The target is a bacterial hydrogenase maturation protease: MEMIKMKILVLGLGNLLLADEGVGVHAAHSLLEDGCPDHVEVMDIGTAVLDALPALEEAERVVVIDAVKGGHPPGTIYRMPIEAFESAKCIPSMHGFDITRVLSLTQRNTPPEVTVLGVEPATIDWSLELSPQVRATFPDLMRTLRDEIGEGGRFKDHRSSGRGVHPSRALSPCGKSYGRG

The starting design is a 69-residue minibinder: SEREERQRELMIAALRKYPEEMRELDRLFLEAMKKAKSPEERERIKREFLEREKSDYEEHFRELDEIEQ

In silico complex, binder last:
Amino acid sequence: MEMIKMKILVLGLGNLLLADEGVGVHAAHSLLEDGCPDHVEVMDIGTAVLDALPALEEAERVVVIDAVKGGHPPGTIYRMPIEAFESAKCIPSMHGFDITRVLSLTQRNTPPEVTVLGVEPATIDWSLELSPQVRATFPDLMRTLRDEIGEGGRFKDHRSSGRGVHPSRALSPCGKSYGRG
Amino acid sequence: SEREERQRELMIAALRKYPEEMRELDRLFLEAMKKAKSPEERERIKREFLEREKSDYEEHFRELDEIEQ
């Protein structure tokens, strides 16, 4: 019997042309450049969320990285199960809505465990660069991401988790207008 | 069932179409920015891109919602 490894899928979502909306893609690129453990697959998905469907059929855990409008200061990092969006009956991230739809297309008996790792945007405007606020927290985002994917995704004591990481209960998904706003 | 399979096919088509439209919009925007001759023209192009991106997203959202109904 070989050692048990959980397959982890990391999905970077968003549009690189829209400043902080591209933060998930920036994170995916950074992880690919730095390297990741053998049990981790990283995909730069952008807005083409359906491309993840084959990998979603096989993954045991999924980490979705995207911009999330949770009503906290720009650069705030969120860490929550995707069900937090479903129970609130709205999704504050621009691309989290599509991932929920693609998940419904899987043919699995046991769905994967999905965690959303989000960043509160400062700027959604034409720019190839992250805002100063999101850029300042990007190292913390990457540290949080690496903690999520290290050693089969085992969590450290969340009492001492990284700065800016908030439990899903701090997010108010329905405090935003419909759509991106 | 036939209804569930049709719904699945429509969902897949919509999810495939949206990123293709966004890539084309991005391409047209970048071409327009290269040809822009003034700061005022660049701002107009940026505003048009943001308006179109918002409109396309809202239409995509409505389409997915309707397919699920």
């Amino acid at each position: 019997m070989e050692m048990i490894k959980m397959k982890i899928l990391v999905l970077g979502l968003g549009n690189l042309l829209l400043a902080d909306e591209g933060v998930g893609v920036h994170a995916a690129h950074s992880l690919l450049e730095d390297g990741c453990p053998d049990h981790v697959e990283v995909m730069d998905i952008g807005t083409a969320v359906l491309d993840a469907l084959p990998a979603l059929e096989e993954a045991e855990r999924v980490v979705v990285i995207d911009a999330v409008k949770g009503g906290h200061p720009p650069g705030t990092i969120y860490r929550m199960p995707i069900e937090a969006f479903e129970s609130a009956k709205c999704i504050p991230s621009m691309h989290g809505f599509d991932i929920t739809r693609v998940l419904s297309l899987t043919q699995r008996n046991t769905p994967p465990e999905v965690t959303v790792l989000g960043v509160e945007p400062a700027t959604i405007d034409w720019s190839l660069e992250l805002s100063p606020q999101v850029r300042a927290t990007f190292p913390d985002l990457m540290r949080t991401l690496r903690d999520e994917i290290g050693e089969g995704g085992r969590f450290k004591d969340h009492r001492s988790s990284g700065r800016g990481v908030h439990p899903s209960r701090a997010l108010s998904p329905c405090g935003k207008s419909y759509g991106r706003g | 069932s036939e209804r569930e399979e049709r719904q699945r096919e429509l969902m897949i088509a919509a999810l495939r179409k949206y990123p293709e439209e966004m890539r084309e919009l991005d391409r047209l925007f970048l071409e327009a920015m290269k040809k822009a001759k003034s700061p005022e023209e660049r701002e107009r192009i940026k505003r048009e891109f943001l308006e179109r991106e918002k409109s396309d997203y809202e239409e995509h959202f409505r389409e997915l919602d309707e397919i699920e109904q």

The site on the target combines helical residues, including L50, D98, R101 and L105, with loops carrying L17, L18, T47, A48, M94, D125 and W126. The binder meets it with two helices. All structures and binding changes here are a model's predictions, not measurements. Every round makes swaps in the binder and is compared with the reference, the best design up to that point.

## Round 1: positions 26, 53 and 60

Does the variant with D26->N, E53->L and H60->Y clear the bar set by the starting design?

Result: Yes, it is predicted to surpass it. On the binder's second helix, E53 sits against the target's L18, close to the like-charged E21. Leucine removes that repulsion and packs on the target's L18, M94 and W126, a natural fit for a nonpolar side chain. The binder's Y60 keeps histidine's hydrogen bond to target D98 and adds packing, while N26, on the first helix, still rests on target L17. No single swap can take the credit, and all three carry forward as the new reference.

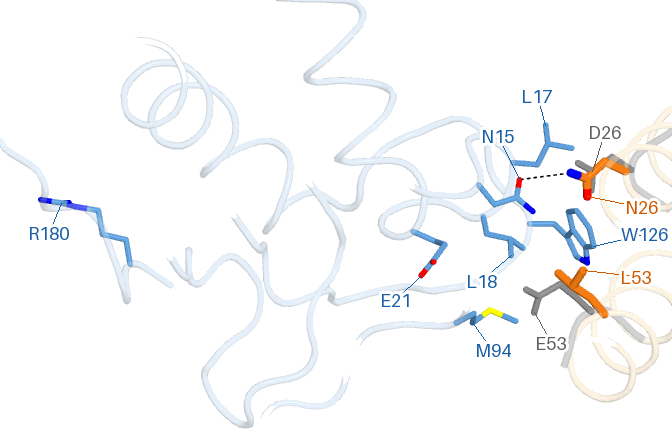
E53->L and D26->N are shown near target L17, L18, E21, M94 and W126, with old side chains gray, new ones orange and target residues blue. Throughout, dashed lines are the polar contacts of just the one model drawn; some don't hold up in repeat predictions, and the text doesn't count them.

## Round 2: positions 26, 53 and 61

Would N26->L, L53->W and F61->L tighten or loosen the grip on the target?

Result: Loosen it greatly, the model predicts. It finds no reliable bound arrangement, so the new contacts are unknown. Tryptophan may be too bulky for the place leucine fills among the target's L18, M94 and W126, but the swaps facing target L17, H95 and D98 cloud that inference.

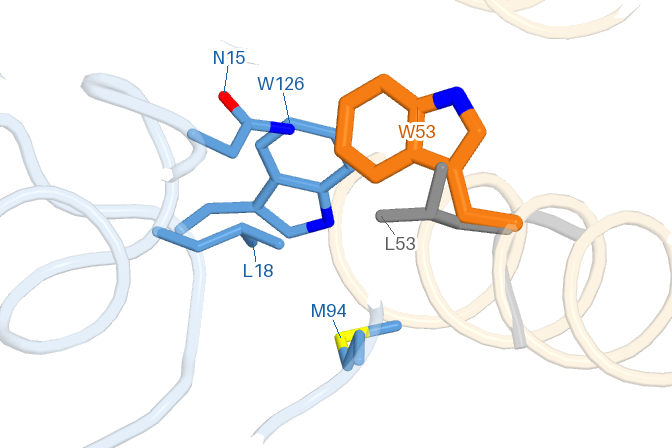
L53->W is laid onto the reference pose near target L18, M94 and W126.

## Round 3: position 19

Does P19->Y make this binder stickier?

Result: No, it is predicted to be less sticky. Proline, on the first helix, touches the target's T47 and A48, whereas tyrosine keeps only A48. Farther off, the binder's K46 and L53 lose interactions with target W126, though a few contacts appear elsewhere. The large ring may shift a binder that compact proline allows to sit close.

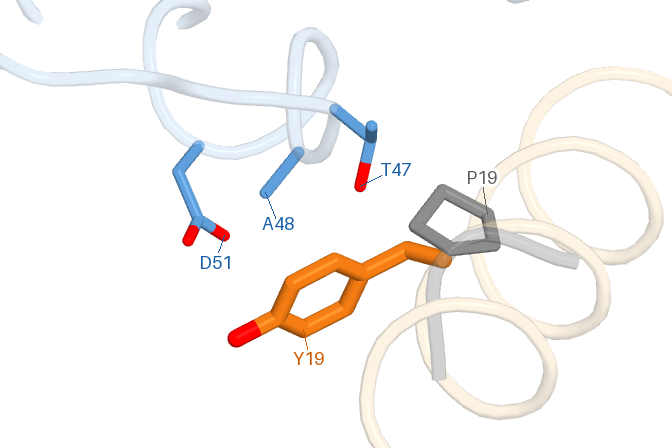
P19->Y is shown beside target T47, A48 and D51.

## Round 4: position 50

Does the L50->I variant gain or lose affinity?

Result: It loses a great deal of predicted affinity. The binder's L50, on the second helix, packs against target D125, while isoleucine meets W126 instead. The two side chains are equally large, so shape probably matters: isoleucine branches next to the backbone and is less comfortable in a helix. The contact change alone hardly explains so large a drop.

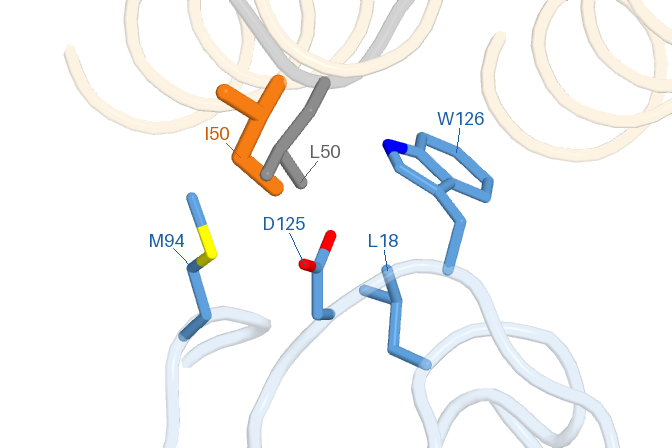
L50->I is shown near target L18, D125 and W126.

## Round 5: positions 29, 50 and 68

With F29->R, L50->N and E68->L, does the binder hold on more tightly?

Result: Seemingly not; its predicted grip is far looser, and the model cannot place it with confidence. The swaps remove an aromatic ring from against target W126, a leucine from against D125 and a salt-bridge partner from R101. Any of these mismatches could contribute.

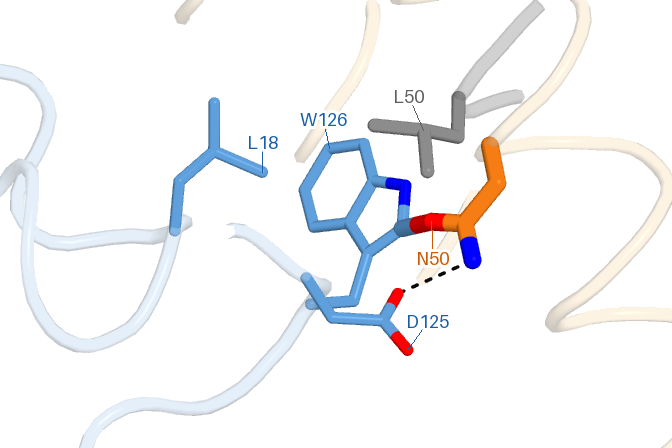
L50->N is shown with target L18, D125 and W126.

## Round 6: positions 12, 15 and 46

If I12->M, L15->Y and K46->E were made, would binding suffer?

Result: Yes, predicted binding would suffer badly, with no dependable pose to inspect. In the reference, the binder's I12 rests on target L105, its L15 on target L50 and R101, and its K46 on target W126. Tyrosine may crowd the helical patch, and glutamate puts a negative charge near the target's D125 loop, but their effects cannot be separated.

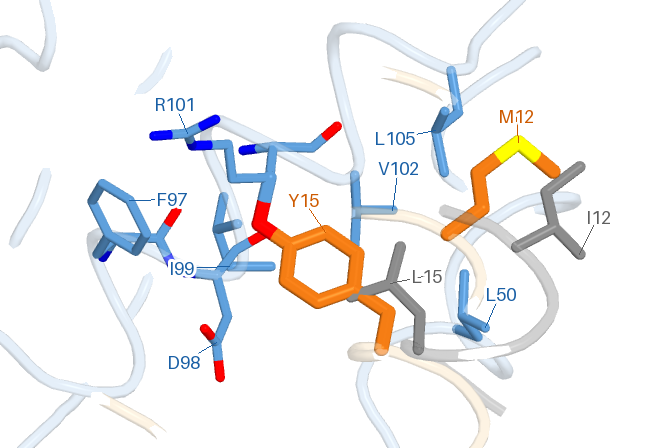
L15->Y and I12->M are shown among target L50, D98, R101, V102 and L105.

## Round 7: positions 29, 49 and 64

Is the variant with F29->L, F49->A and L64->A at least as good as the reference?

Result: No, it falls far short in the prediction, and its placement is uncertain. The binder's F29 and F49 reach target W126 from different helices, and its L64 lies against target R101. All three side chains shrink, which plausibly removes too much nonpolar packing.

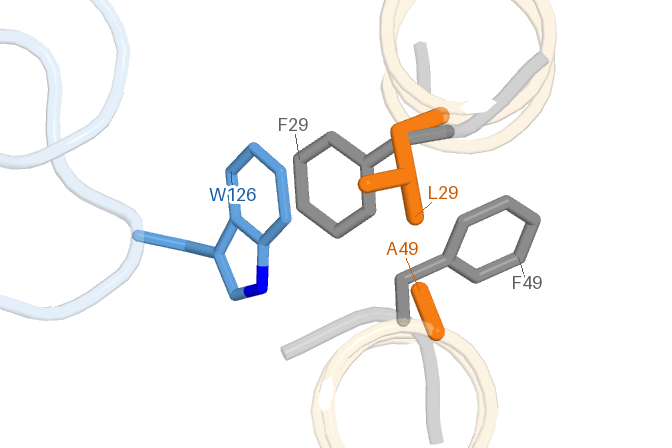
F29->L and F49->A are overlaid on the reference pose beside target W126.

## Round 8: positions 16, 53 and 61

Would R16->E, L53->A and F61->A tighten or loosen the grip?

Result: Loosen it sharply, according to the model. The binder's E16 still touches target L50, as arginine does. Its A53, however, loses target L18 and only grazes M94 and W126, while A61 gives up phenylalanine's contacts with H95 and D98. The hydrogen bond from binder Y57 to target H95 also goes. Alanine seems too short to fill these spaces, though the charge reversal may contribute.

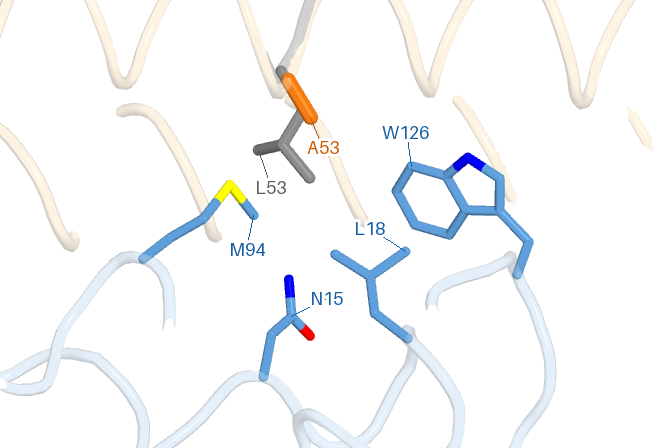
L53->A is shown near target L18, M94 and W126.

## Round 9: positions 8, 23 and 49

Do R8->E, R23->L and F49->L make the binder stickier?

Result: No, it is predicted to be much less sticky, and no trustworthy pose emerges. The binder's R8 donates a hydrogen bond to the backbone of target L105, a job that negatively charged glutamate cannot do. Position 49 also loses its ring against target W126. The binder's R23 only brushes target A48, making it a less obvious suspect.

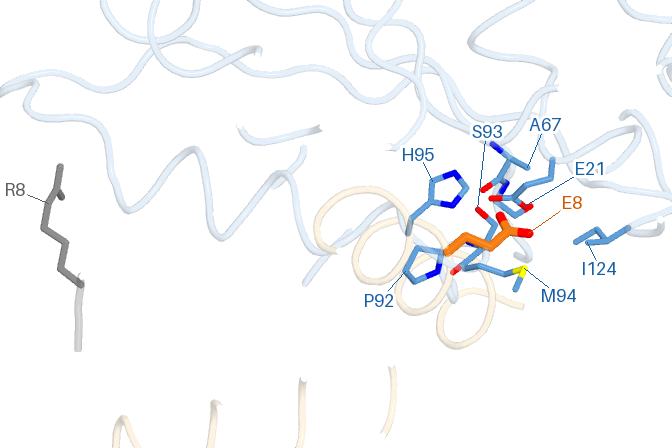
R8->E is laid onto the reference pose, with target residues including E21, M94, H95 and I124 drawn.

## Round 10: positions 8, 29 and 53

Does the variant with R8->L, F29->E and L53->F gain or lose affinity?

Result: Its computed affinity drops steeply, and the model is unsure where it sits. Leucine cannot make arginine's hydrogen bond to target L105, glutamate brings charge against target W126, and phenylalanine may overfill the space beside target L18. These remain inferences from the reference structure.

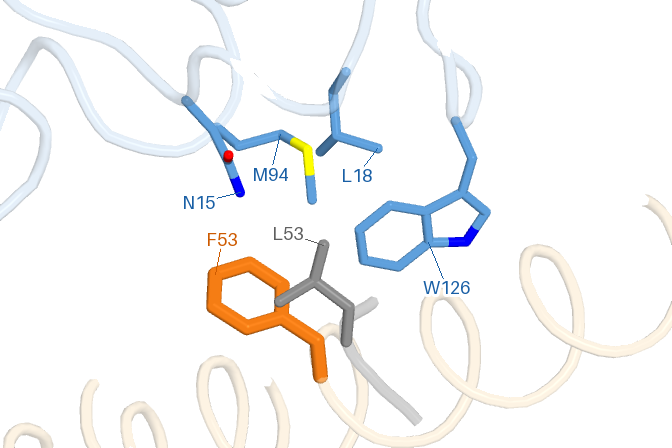
L53->F is overlaid on the reference pose near target L18, M94 and W126.

## Round 11: positions 15, 57 and 65

Does the variant with L15->F, Y57->L and D65->N hold on more tightly?

Result: Seemingly not; its modelled grip loosens a great deal. The binder's F15 keeps target L50 and R101 and also reaches D98, V102 and L105, but neighboring binder I12 loses L105. Its L57 retains target M94 while losing both packing and a hydrogen bond with H95. Its N65 turns a salt bridge with target R101 into a hydrogen bond. Broader contact at one position does not guarantee a better design.

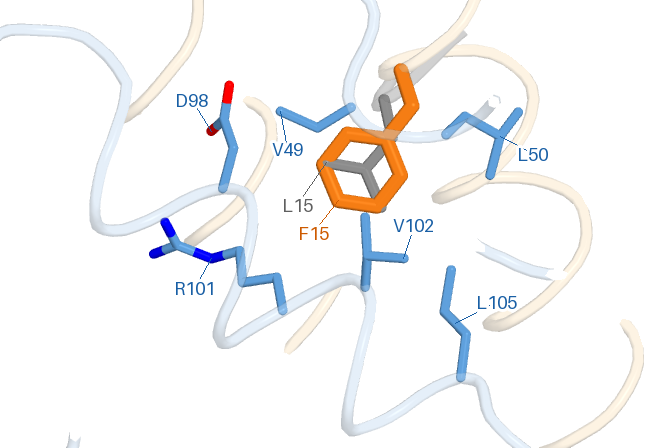
L15->F is shown among target L50, D98, R101, V102 and L105.

## Round 12: positions 12, 16 and 64

Would binding suffer with I12->A, R16->E and L64->Y?

Result: Yes, severely in the prediction, which yields no convincing complex. The original side chains rest on the target's L105, L50 and R101, respectively. Shrinking the first, reversing the charge of the second and enlarging the third may together spoil the fit to the target's helices.

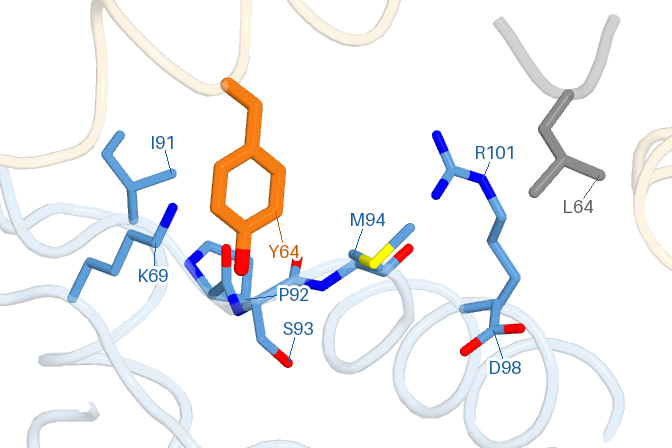
L64->Y is laid onto the reference pose, with target M94, D98 and R101 among the residues drawn.

## Round 13: position 18

Does the Y18->F variant clear the bar set by the reference?

Result: Yes, the prediction puts it ahead. On the binder's first helix, Y18 has no lasting target contact, whereas phenylalanine packs on target T47. Dropping the hydroxyl probably lets the ring settle there without burying a polar group. The binder's L64 gains target D98, while its P19 loses T47, its L53 loses M94 and its Y57 loses the hydrogen bond to H95, so those contacts appear dispensable. The swap joins the earlier three in the new reference.

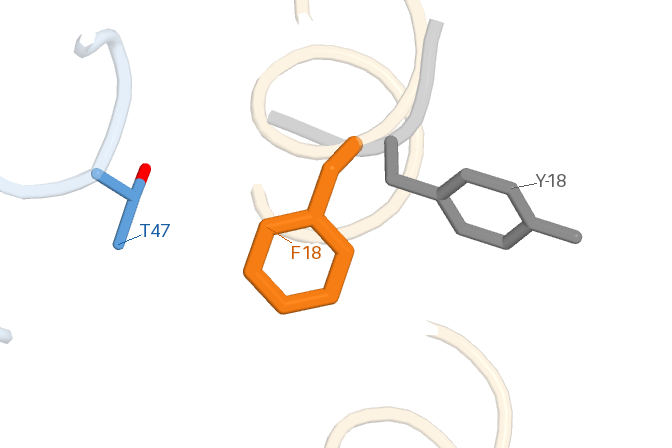
Y18->F is shown beside target T47.

## Round 14: positions 23, 29 and 50

Would R23->T, F29->A and L50->F tighten or loosen the grip?

Result: Loosen it considerably, as modelled. Position 23 has no stable target contact either way. The binder's A29 still touches target W126, with far less surface to offer, and its F50 adds target L18 to D125. Meanwhile, binder K46 loses its backbone hydrogen bond to W126, and binder L53 loses its packing there. A poorer fit around that tryptophan may outweigh new contacts, such as binder N26's hydrogen bond to target N15.

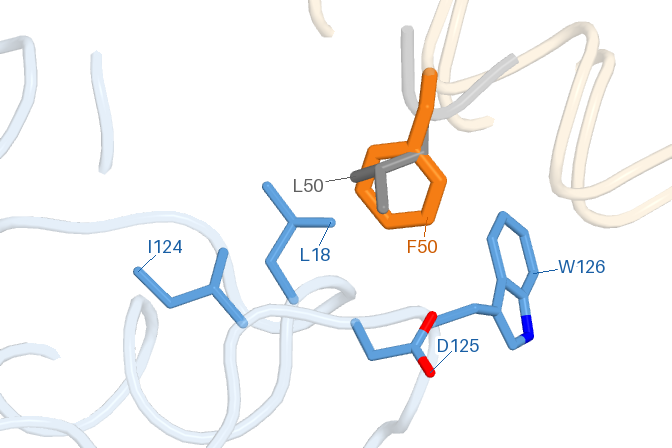
L50->F is shown near target L18, I124, D125 and W126.

## Round 15: positions 49, 61 and 64

Do F49->Y, F61->L and L64->V make the binder stickier?

Result: No, it is predicted to be about equally sticky. The binder's Y49 keeps a ring on target W126, adds L17 and L18, and hydrogen-bonds to N15. In exchange, its L61 loses target H95, G96 and D98, and its V64 keeps R101 but loses D98. Binder K46's backbone hydrogen bond to target W126 also disappears. Gains and losses may cancel, and the reference stays unchanged.

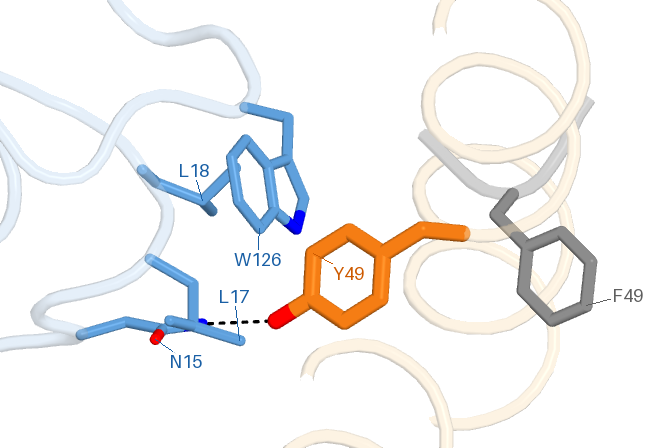
F49->Y is shown with target N15, L17, L18 and W126.

## Round 16: position 46

Does the K46->I variant gain or lose affinity?

Result: It loses much of its predicted affinity. Isoleucine, on the second helix, still packs on target W126, but the backbone hydrogen bond is gone, and binder F61 loses target H95, G96 and D98. Similar losses are tolerated in round 15, so the contacts do not fully explain this result. Lysine's long, flexible chain may suit this spot better than a branched one.

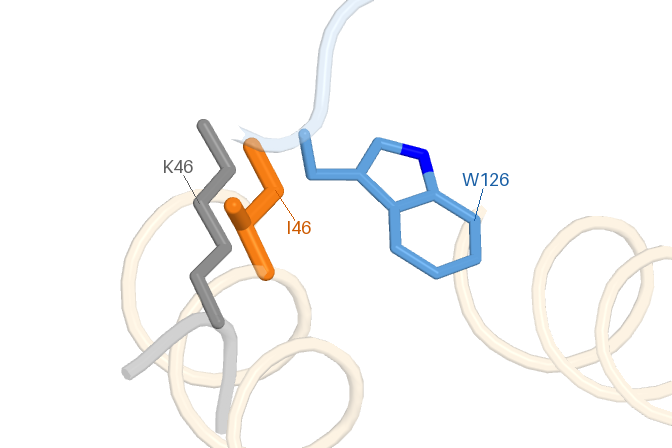
K46->I is shown beside target W126.

## The final design and what the target wants

The best design comes from round 13 and carries Y18->F, D26->N, E53->L and H60->Y. It has a confidently modelled interface and is predicted to bind far better than the starting design: SEREERQRELMIAALRKFPEEMRELNRLFLEAMKKAKSPEERERIKREFLERLKSDYEEYFRELDEIEQ

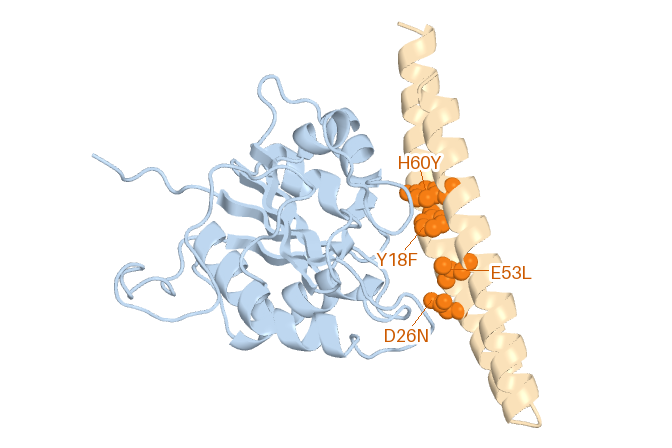
The final complex shows the target in pale blue and the binder in pale orange, with side chains that differ from the start as orange spheres.

The predictions favor close packing around the target's W126 loop, supplied by binder F29, K46, L50, L53 and an aromatic ring at 49. At the target's T47 and A48, they favor phenylalanine at binder position 18 and compact proline at 19. The preferences at 18, 19, 46 and 50 rest on single swaps, while the others are inferred from combinations and contacts.

Elsewhere, the favored binder offers R8 to the backbone of target L105, with nonpolar M11, I12 and L15 along the target's helices. Its N26 rests on target L17, its Y57 on M94 and its Y60 hydrogen-bonds to D98, while its acidic D65 and E68 pair with target R101. Binder positions 61 and 64 accept somewhat smaller nonpolar side chains, at least alongside Y49.

The predictions argue against isoleucine at binder positions 46 and 50 and tyrosine at 19. More tentatively, they argue against an acid, an alanine or a bulky ring at 53, and against stripping the aromatic rings from around target W126.